# Nanobody substitutions at the surface of an Atu4866 domain

## The starting design

The target was an Atu4866 domain-containing protein from Actinoplanes, and the binder was a 125-residue nanobody. Every structure and outcome described here came from a model's prediction of the interface, and none was measured in a laboratory. Residues are numbered sequentially along each chain, not by an antibody scheme.

Target sequence: MRFHRHVDTTDLDAAGVPVGPWLSADGTVRLDIKTDGTYVGKVLGRKRPARGTYHLEDGVLTLDDDSGLHTPVTVRGDALEMAGHRLGRVAL

Starting nanobody: EVQLVESGGGLVEAGGSLRLSCVASGLTFDLYIMAWFRQVPGQEREFVSHISGSGGTTYYADSVKGRFTISRDNAKNAMYLQMNELKPDDTAVYYCAAIEDLFGASTDEDDYNFWGQGTQVTVSS

Modelled complex:
Amino acid sequence: MRFHRHVDTTDLDAAGVPVGPWLSADGTVRLDIKTDGTYVGKVLGRKRPARGTYHLEDGVLTLDDDSGLHTPVTVRGDALEMAGHRLGRVAL
Amino acid sequence: EVQLVESGGGLVEAGGSLRLSCVASGLTFDLYIMAWFRQVPGQEREFVSHISGSGGTTYYADSVKGRFTISRDNAKNAMYLQMNELKPDDTAVYYCAAIEDLFGASTDEDDYNFWGQGTQVTVSS
Repeated sequence: MRFHRHVDTTDLDAAGVPVGPWLSADGTVRLDIKTDGTYVGKVLGRKRPARGTYHLEDGVLTLDDDSGLHTPVTVRGDALEMAGHRLGRVAL
Repeated sequence: EVQLVESGGGLVEAGGSLRLSCVASGLTFDLYIMAWFRQVPGQEREFVSHISGSGGTTYYADSVKGRFTISRDNAKNAMYLQMNELKPDDTAVYYCAAIEDLFGASTDEDDYNFWGQGTQVTVSS
């Protein structure tokens, strides 16, 4: 018997937040967007993960780093674009 | 090849001002956080300031806040540090550093990928 599971790669929460893990094609950038309003970002070659909160206003997702800097994130279908990187959803 | 070249260091009396410049090549400049670090011989590099790729967000170490101003001109691939009210404790080699503007900035020197060779700032009493 074949299991036919539908993996929903377009899951957004009720506010349109793209929760879950995201990864660049070359594996160098990982972004985990959590339901509790926080995120964790990892970049290959950096010792410490980036941490912070996010907010969504007028369709723009912004990552608010604990250092005080802000990164805008564009949701483009099944991808995120940020700072010149394109991230795809990690299958669960 | 990425190159960062600092200039504008020198000798200045306490209370004086200097403006440092860093010119970058070999990268898409507006995609990078630019930072200043400084180092006294025999000590670890100390974070001074950084600026987002767009220039819209800045951050300063407490020791320089209110006296130093970081800026950038993306048309010239240049970053600047205006240093006012200089103190003898500001004496150091100042380094320009760069990292991709992802998730905001790091104040940890180990996270920065590209470095200049440094410019000496000496503040006499």

The starting design met the target mainly through CDR3. Its Phe103 lay against a largely hydrophobic patch on the target's strands, formed by Val29, Leu31, Tyr39, Gly41, Val43, Ala50, Leu63 and Met82, and its backbone hydrogen-bonded to Thr71. Next to it, binder Leu102 rested on target Val43, Ala83 and His85.

Binder Ile99, Glu100, Asp110 and Asp111 engaged the basic target loop carrying Arg46 and Lys47, and Glu100 also reached target His85. Binder Ile33, Thr57 and Ala105 gathered around target Leu69, while the binder's own Leu31 touched target Ala83.

Each design was built from the best one so far, called the reference, and compared with it.

## CDR3 against the target's strands

I33M+F103T ranked lower than the starting design. The binder's contacts from Ile33 to target Leu69 and from Phe103 to the hydrophobic patch gave way to a complex that could not be placed with confidence. Threonine is small and partly polar, so it probably covered the patch poorly, although Met33 may have contributed.

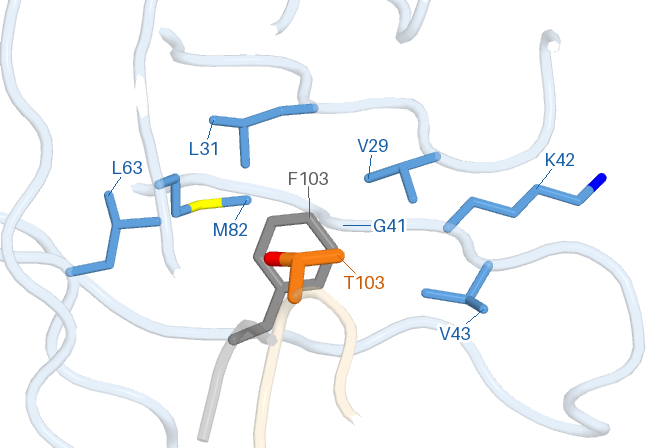
F103T beside target Val29, Leu31, Val43, Leu63 and Met82, with the old side chain in gray, the new one in orange and target residues in blue. Here and below, any dashes link polar atoms that lie close in one sampled model; only those that persist from model to model count as bonds in the text.

D101T+F103R was also inferior by the score. Binder Asp101 had only grazed target Thr71 and Ala83, whereas Phe103 had been extensively packed, and the variant had no reliable pose. Forcing a charged arginine among nonpolar side chains was the likelier cost, but the pair was not separated.

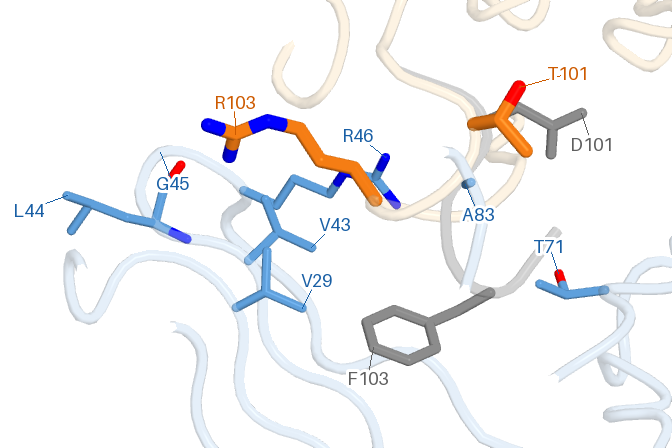
F103R and D101T laid onto the earlier design's pose, with target Val29, Val43, Arg46, Thr71 and Ala83.

Computed binding went down with Y59T+E100S, and the pose again became uncertain. Binder Tyr59 had made no consistent target contact, while Glu100 had hydrogen-bonded to target His85 and, through its backbone, to Arg46. Serine was plausibly too short to reach the histidine, though an indirect effect of Thr59 could not be excluded.

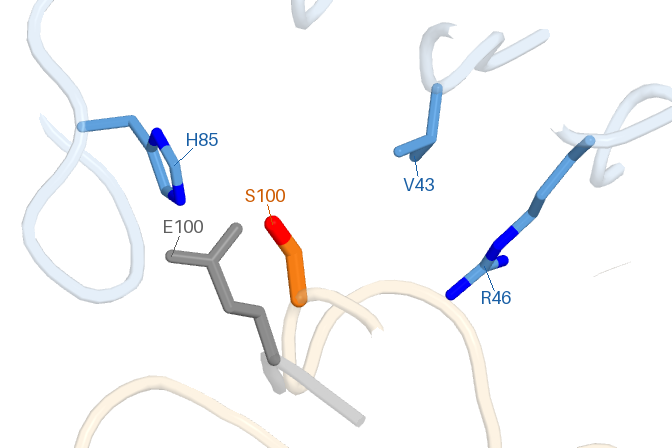
E100S with target Val43, Arg46 and His85.

## The edge around target Leu69

A105V left the ranking essentially unchanged. Binder Ala105 had rested on target Leu69 and made a backbone hydrogen bond to Ser67, but the valine only brushed these residues and Arg46. Binder Leu102 meanwhile gained contact with target Val29, which may have offset the loss. The substitution was not kept.

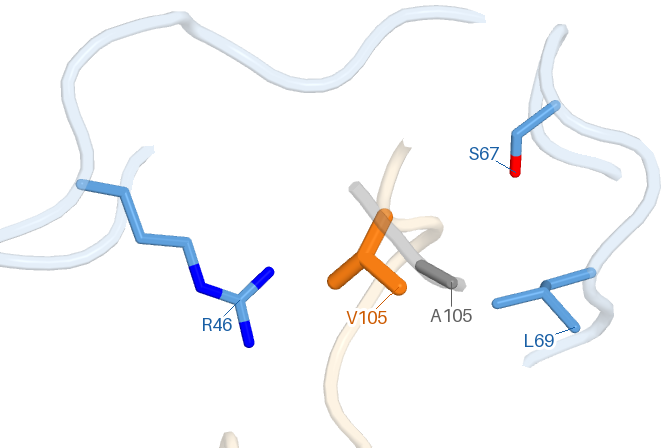
A105V with target Arg46, Ser67 and Leu69.

T57S+D101N ranked level with the reference. Binder Ser57 lay against target Leu69 as the threonine had, Asn101 remained as peripheral as the aspartate, and Leu102 picked up target Met82. Neither the methyl group at position 57 nor the charge at 101 appeared important, and the starting design remained the reference.

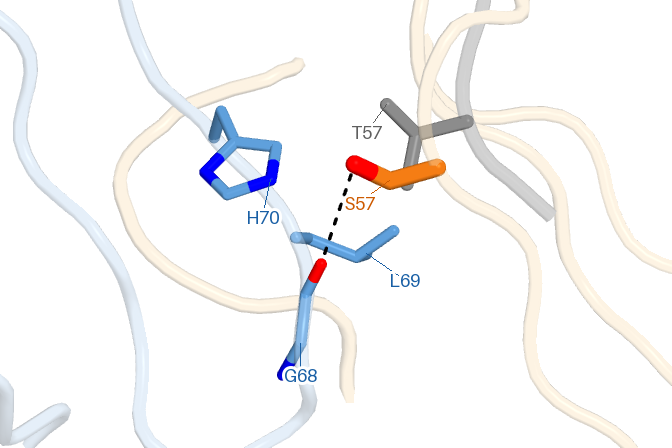
T57S with target Gly68, Leu69 and His70.

G104S was predicted to strengthen binding by a large margin. The binder's glycine had made only glancing contact with target Arg46, Asp65 and Leu69, whereas the serine settled against Ala50. Binder Leu102 gained target Val29 and Met82, although Phe103 lost Tyr39. Serine allows fewer backbone conformations than glycine, so it may have steadied the CDR3 tip while filling a small gap. This design became the reference.

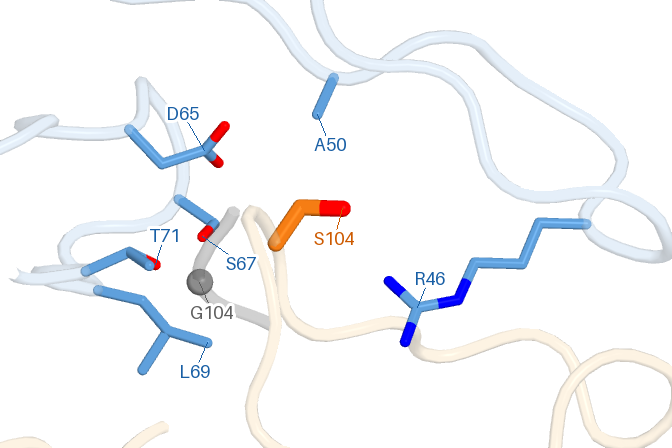
G104S with target Arg46, Ala50, Asp65, Ser67, Leu69 and Thr71.

## Binder positions 99 to 104

F103E was predicted to destabilize the complex severely. The binder's phenyl ring had covered target Val29, Leu31, Val43, Leu63 and Met82, and with glutamate no dependable pose emerged. Because this substitution stood alone, it showed directly that position 103 mattered. Burying a carboxylate costs its contacts with water, and this patch probably offered little in return.

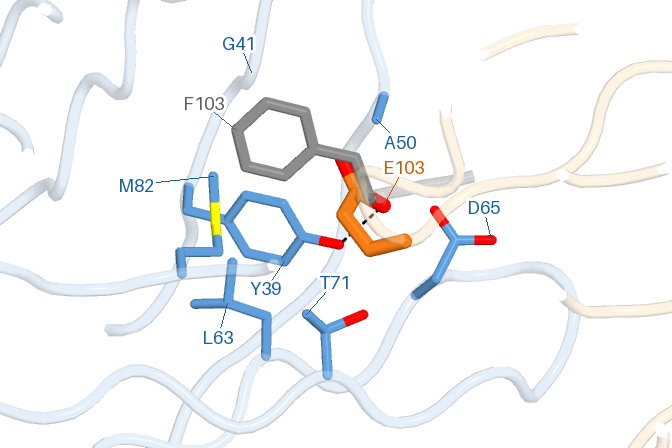
F103E with target Tyr39, Gly41, Ala50, Leu63, Asp65, Thr71 and Met82.

With F103V+S104N, computed binding fell steeply. Binder Phe103 and Ser104 had occupied the hydrophobic patch and the space beside target Ala50, but the variant could not be positioned reliably. Valine may have been too small for the patch, asparagine too large for the adjoining space, or both.

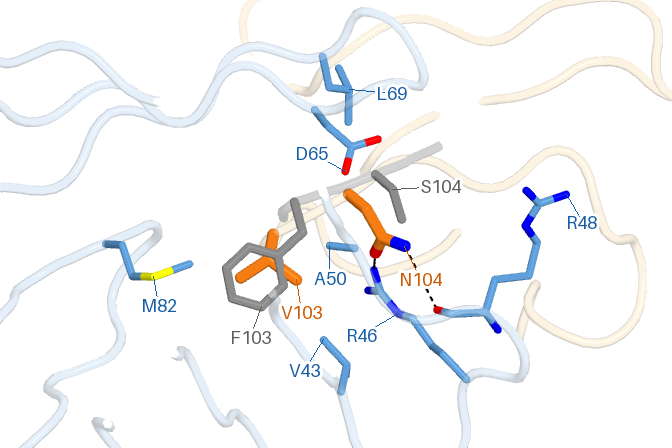
F103V and S104N with target Val43, Arg46, Ala50, Asp65, Leu69 and Met82.

I99M+L102V was superior by the score. Binder Met99 lay along target Arg46 as the isoleucine had. Val102 kept the contacts with target Val43 and Ala83 and the backbone hydrogen bond to Arg46, but no longer reached Val29 or Met82. Binder Phe103 regained target Tyr39, and Ala105 lost its bond to Ser67. The shorter valine may have let the neighbouring ring seat better, but the contacts did not clearly explain the gain or assign it to either substitution. Both joined Ser104 in the new reference.

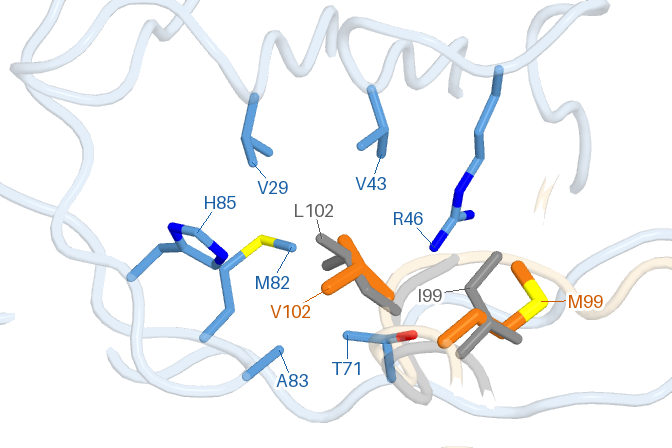
L102V and I99M with target Val29, Val43, Arg46, Met82, Ala83 and His85.

V102I+S104G ranked far lower. Binder Ile102 traded target Val43 for Val29 and Met82, positions 102 and 104 both kept their backbone hydrogen bonds to Arg46, and Ala105 slipped off target Leu69. These shifts seemed modest for so large a drop. Given the earlier effect of G104S, restored flexibility at position 104 was a plausible cause, though the isoleucine was not tested alone.

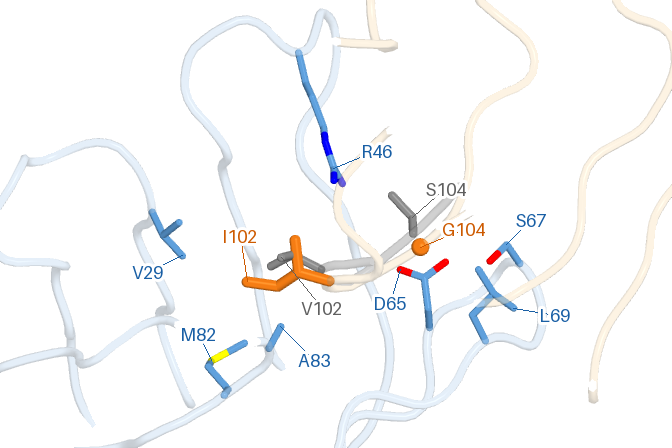
V102I and S104G with target Val29, Arg46, Asp65, Ser67, Leu69, Met82 and Ala83.

E100D was predicted to weaken binding. The binder's aspartate retained the backbone hydrogen bond to target Arg46 but lost the bond to His85, and Phe103 lost its backbone bond to Thr71. New contacts from binder Leu31 to target Gly84 and from Ala105 to Ser67 did not compensate. Since the charge was unchanged, the result suggested that the extra reach of glutamate mattered, in keeping with the earlier design carrying Ser100.

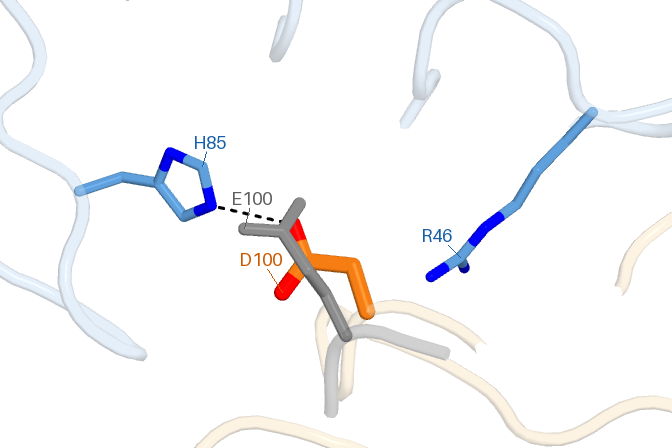
E100D with target Arg46 and His85.

V102W proved inferior to the reference by the score. The tryptophan spread across target Val29, Val43, His85 and Leu87, but lacked the valine's Ala83 contact and backbone hydrogen bond to Arg46. Binder Leu31 gained target Gly84 and His85, and Ser104 bonded to Asp65. However, binder Glu100 lost its bond to His85, Ile33 left Leu69 and Phe103 left Tyr39. The bulky ring appeared to win its own packing by displacing its neighbours.

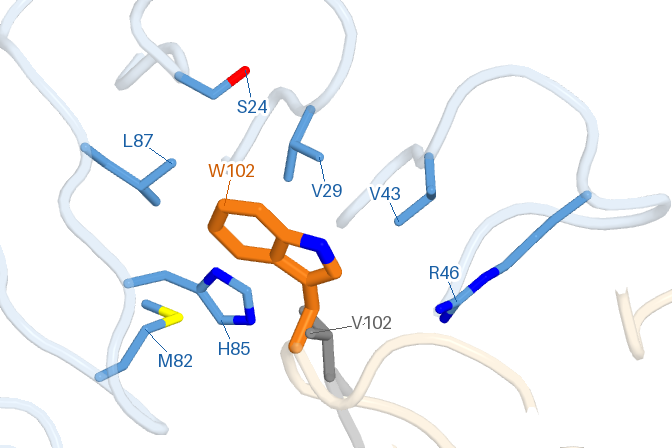
V102W with target Val29, Val43, Arg46, Met82, His85 and Leu87.

## CDR1 and CDR3 near the target's loops

I33D+D111W ranked far below the reference and yielded no trustworthy pose. Binder Ile33 had leaned on target Leu69, while Asp111 had lain against Arg46 and hydrogen-bonded to the Lys47 backbone. One substitution put a charge beside a leucine, and the other removed an acid from a basic loop. Either could have accounted for the result.

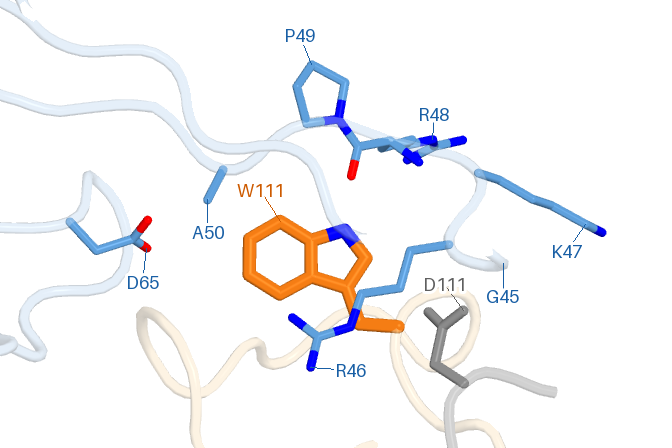
D111W with target Gly45, Arg46, Lys47, Arg48 and Pro49.

I33L+F103I had no appreciable effect on computed binding. Binder Leu33 preserved the contact with target Leu69. Ile103 covered less of the patch than phenylalanine, but held Tyr39, Ala50, Met82 and the backbone bond to Thr71. Binder Val102 gained target Val29, and Ser104 and Ala105 formed hydrogen bonds to Arg46 and Ser67, respectively, while Asp110 lost its packing on Lys47. A sizeable aliphatic side chain could therefore stand in for the ring in this setting, perhaps because its neighbours adjusted. The reference was retained.

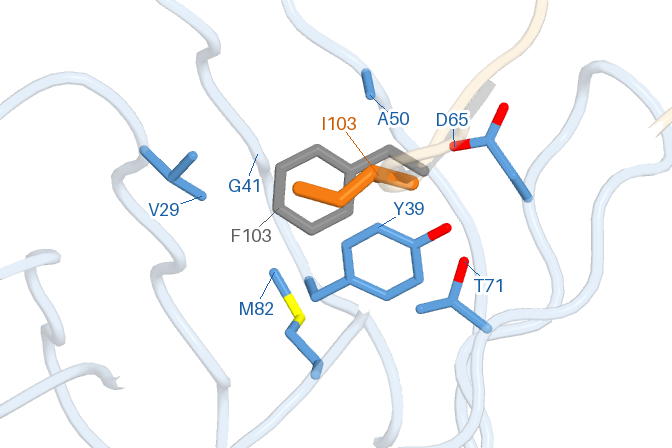
F103I with target Val29, Tyr39, Gly41, Ala50, Thr71 and Met82.

L31T+M99D was predicted to weaken binding greatly. Binder Asp99 formed a salt bridge with target Arg46 in place of the methionine's packing, while Thr31 lost the leucine's hold on target Ala83. Binder Ser104 exchanged its backbone bond to Arg46 for a side-chain one, Phe103 lost its bond to Thr71, and Asp108 came away from Lys47. The new charge pair evidently did not make up for the losses, although the damage could not be traced to one substitution.

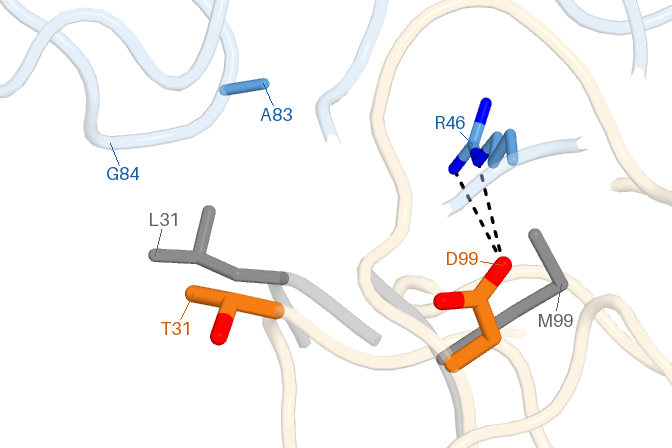
M99D and L31T with target Arg46, Ala83 and Gly84.

Computed binding went up with D101Q+A105L. Binder Gln101 packed against target Leu69, which the aspartate had scarcely reached. Leu105 also lay on Leu69 and restored the backbone hydrogen bond to Ser67. Binder Ser104 bonded to target Asp65 and Val102 moved from Ala83 to Val29, while Ile33 and Met99 lost their packing on Leu69 and Arg46. The longer side chains may have enclosed Leu69 better than the shorter Asn101 and Val105 of earlier designs, but their separate contributions were unknown. Both were kept.

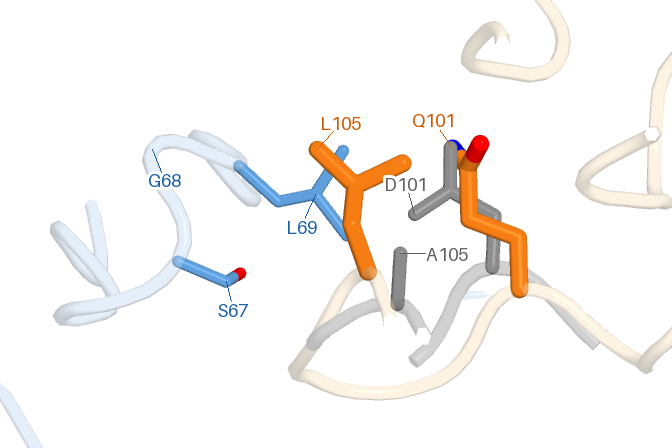
A105L and D101Q with target Ser67, Gly68 and Leu69.

## The resulting design

The best design overall carried I99M+D101Q+L102V+G104S+A105L. It ranked far higher than the starting nanobody, and its interface was predicted with confidence.

Final nanobody: EVQLVESGGGLVEAGGSLRLSCVASGLTFDLYIMAWFRQVPGQEREFVSHISGSGGTTYYADSVKGRFTISRDNAKNAMYLQMNELKPDDTAVYYCAAMEQVFSLSTDEDDYNFWGQGTQVTVSS

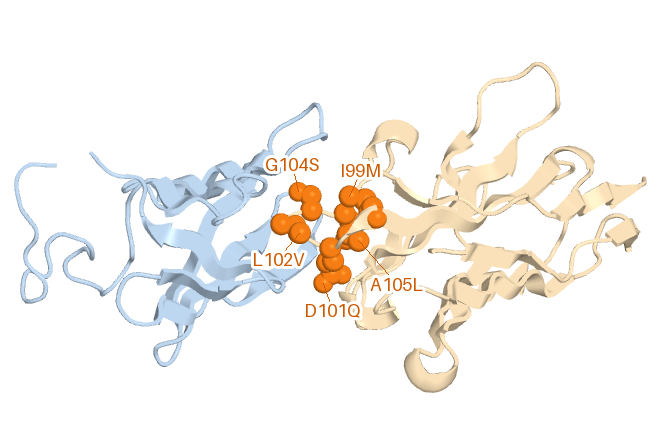
The whole final complex, with the target in pale blue, the binder in pale orange and side chains that differ from the start as orange spheres.

## What the target asks of a binder

The predictions favored an interface carried by CDR3, with a large hydrophobic side chain at binder position 103 on the patch around target Val29, Leu31, Val43, Ala50, Leu63 and Met82. Phenylalanine served there, and isoleucine was tolerated alongside Leu33. Beside it, they favored a compact valine at 102, with its backbone bonded to target Arg46, and serine at 104, which bonded to target Asp65 in the final design.

Around this core, the preferred arrangement had binder Glu100 reaching target His85, Gln101 and Leu105 together on target Leu69, and Asp110 in a salt bridge with target Lys47.

The predictions argued against a charge at binder position 103, a shorter acid at 100, tryptophan at 102 and glycine at 104. On weaker evidence from paired substitutions, they also disfavored small side chains at 103, asparagine at 104, polar replacements at 31 and 33, tryptophan at 111, and aspartate at 99 despite its salt bridge.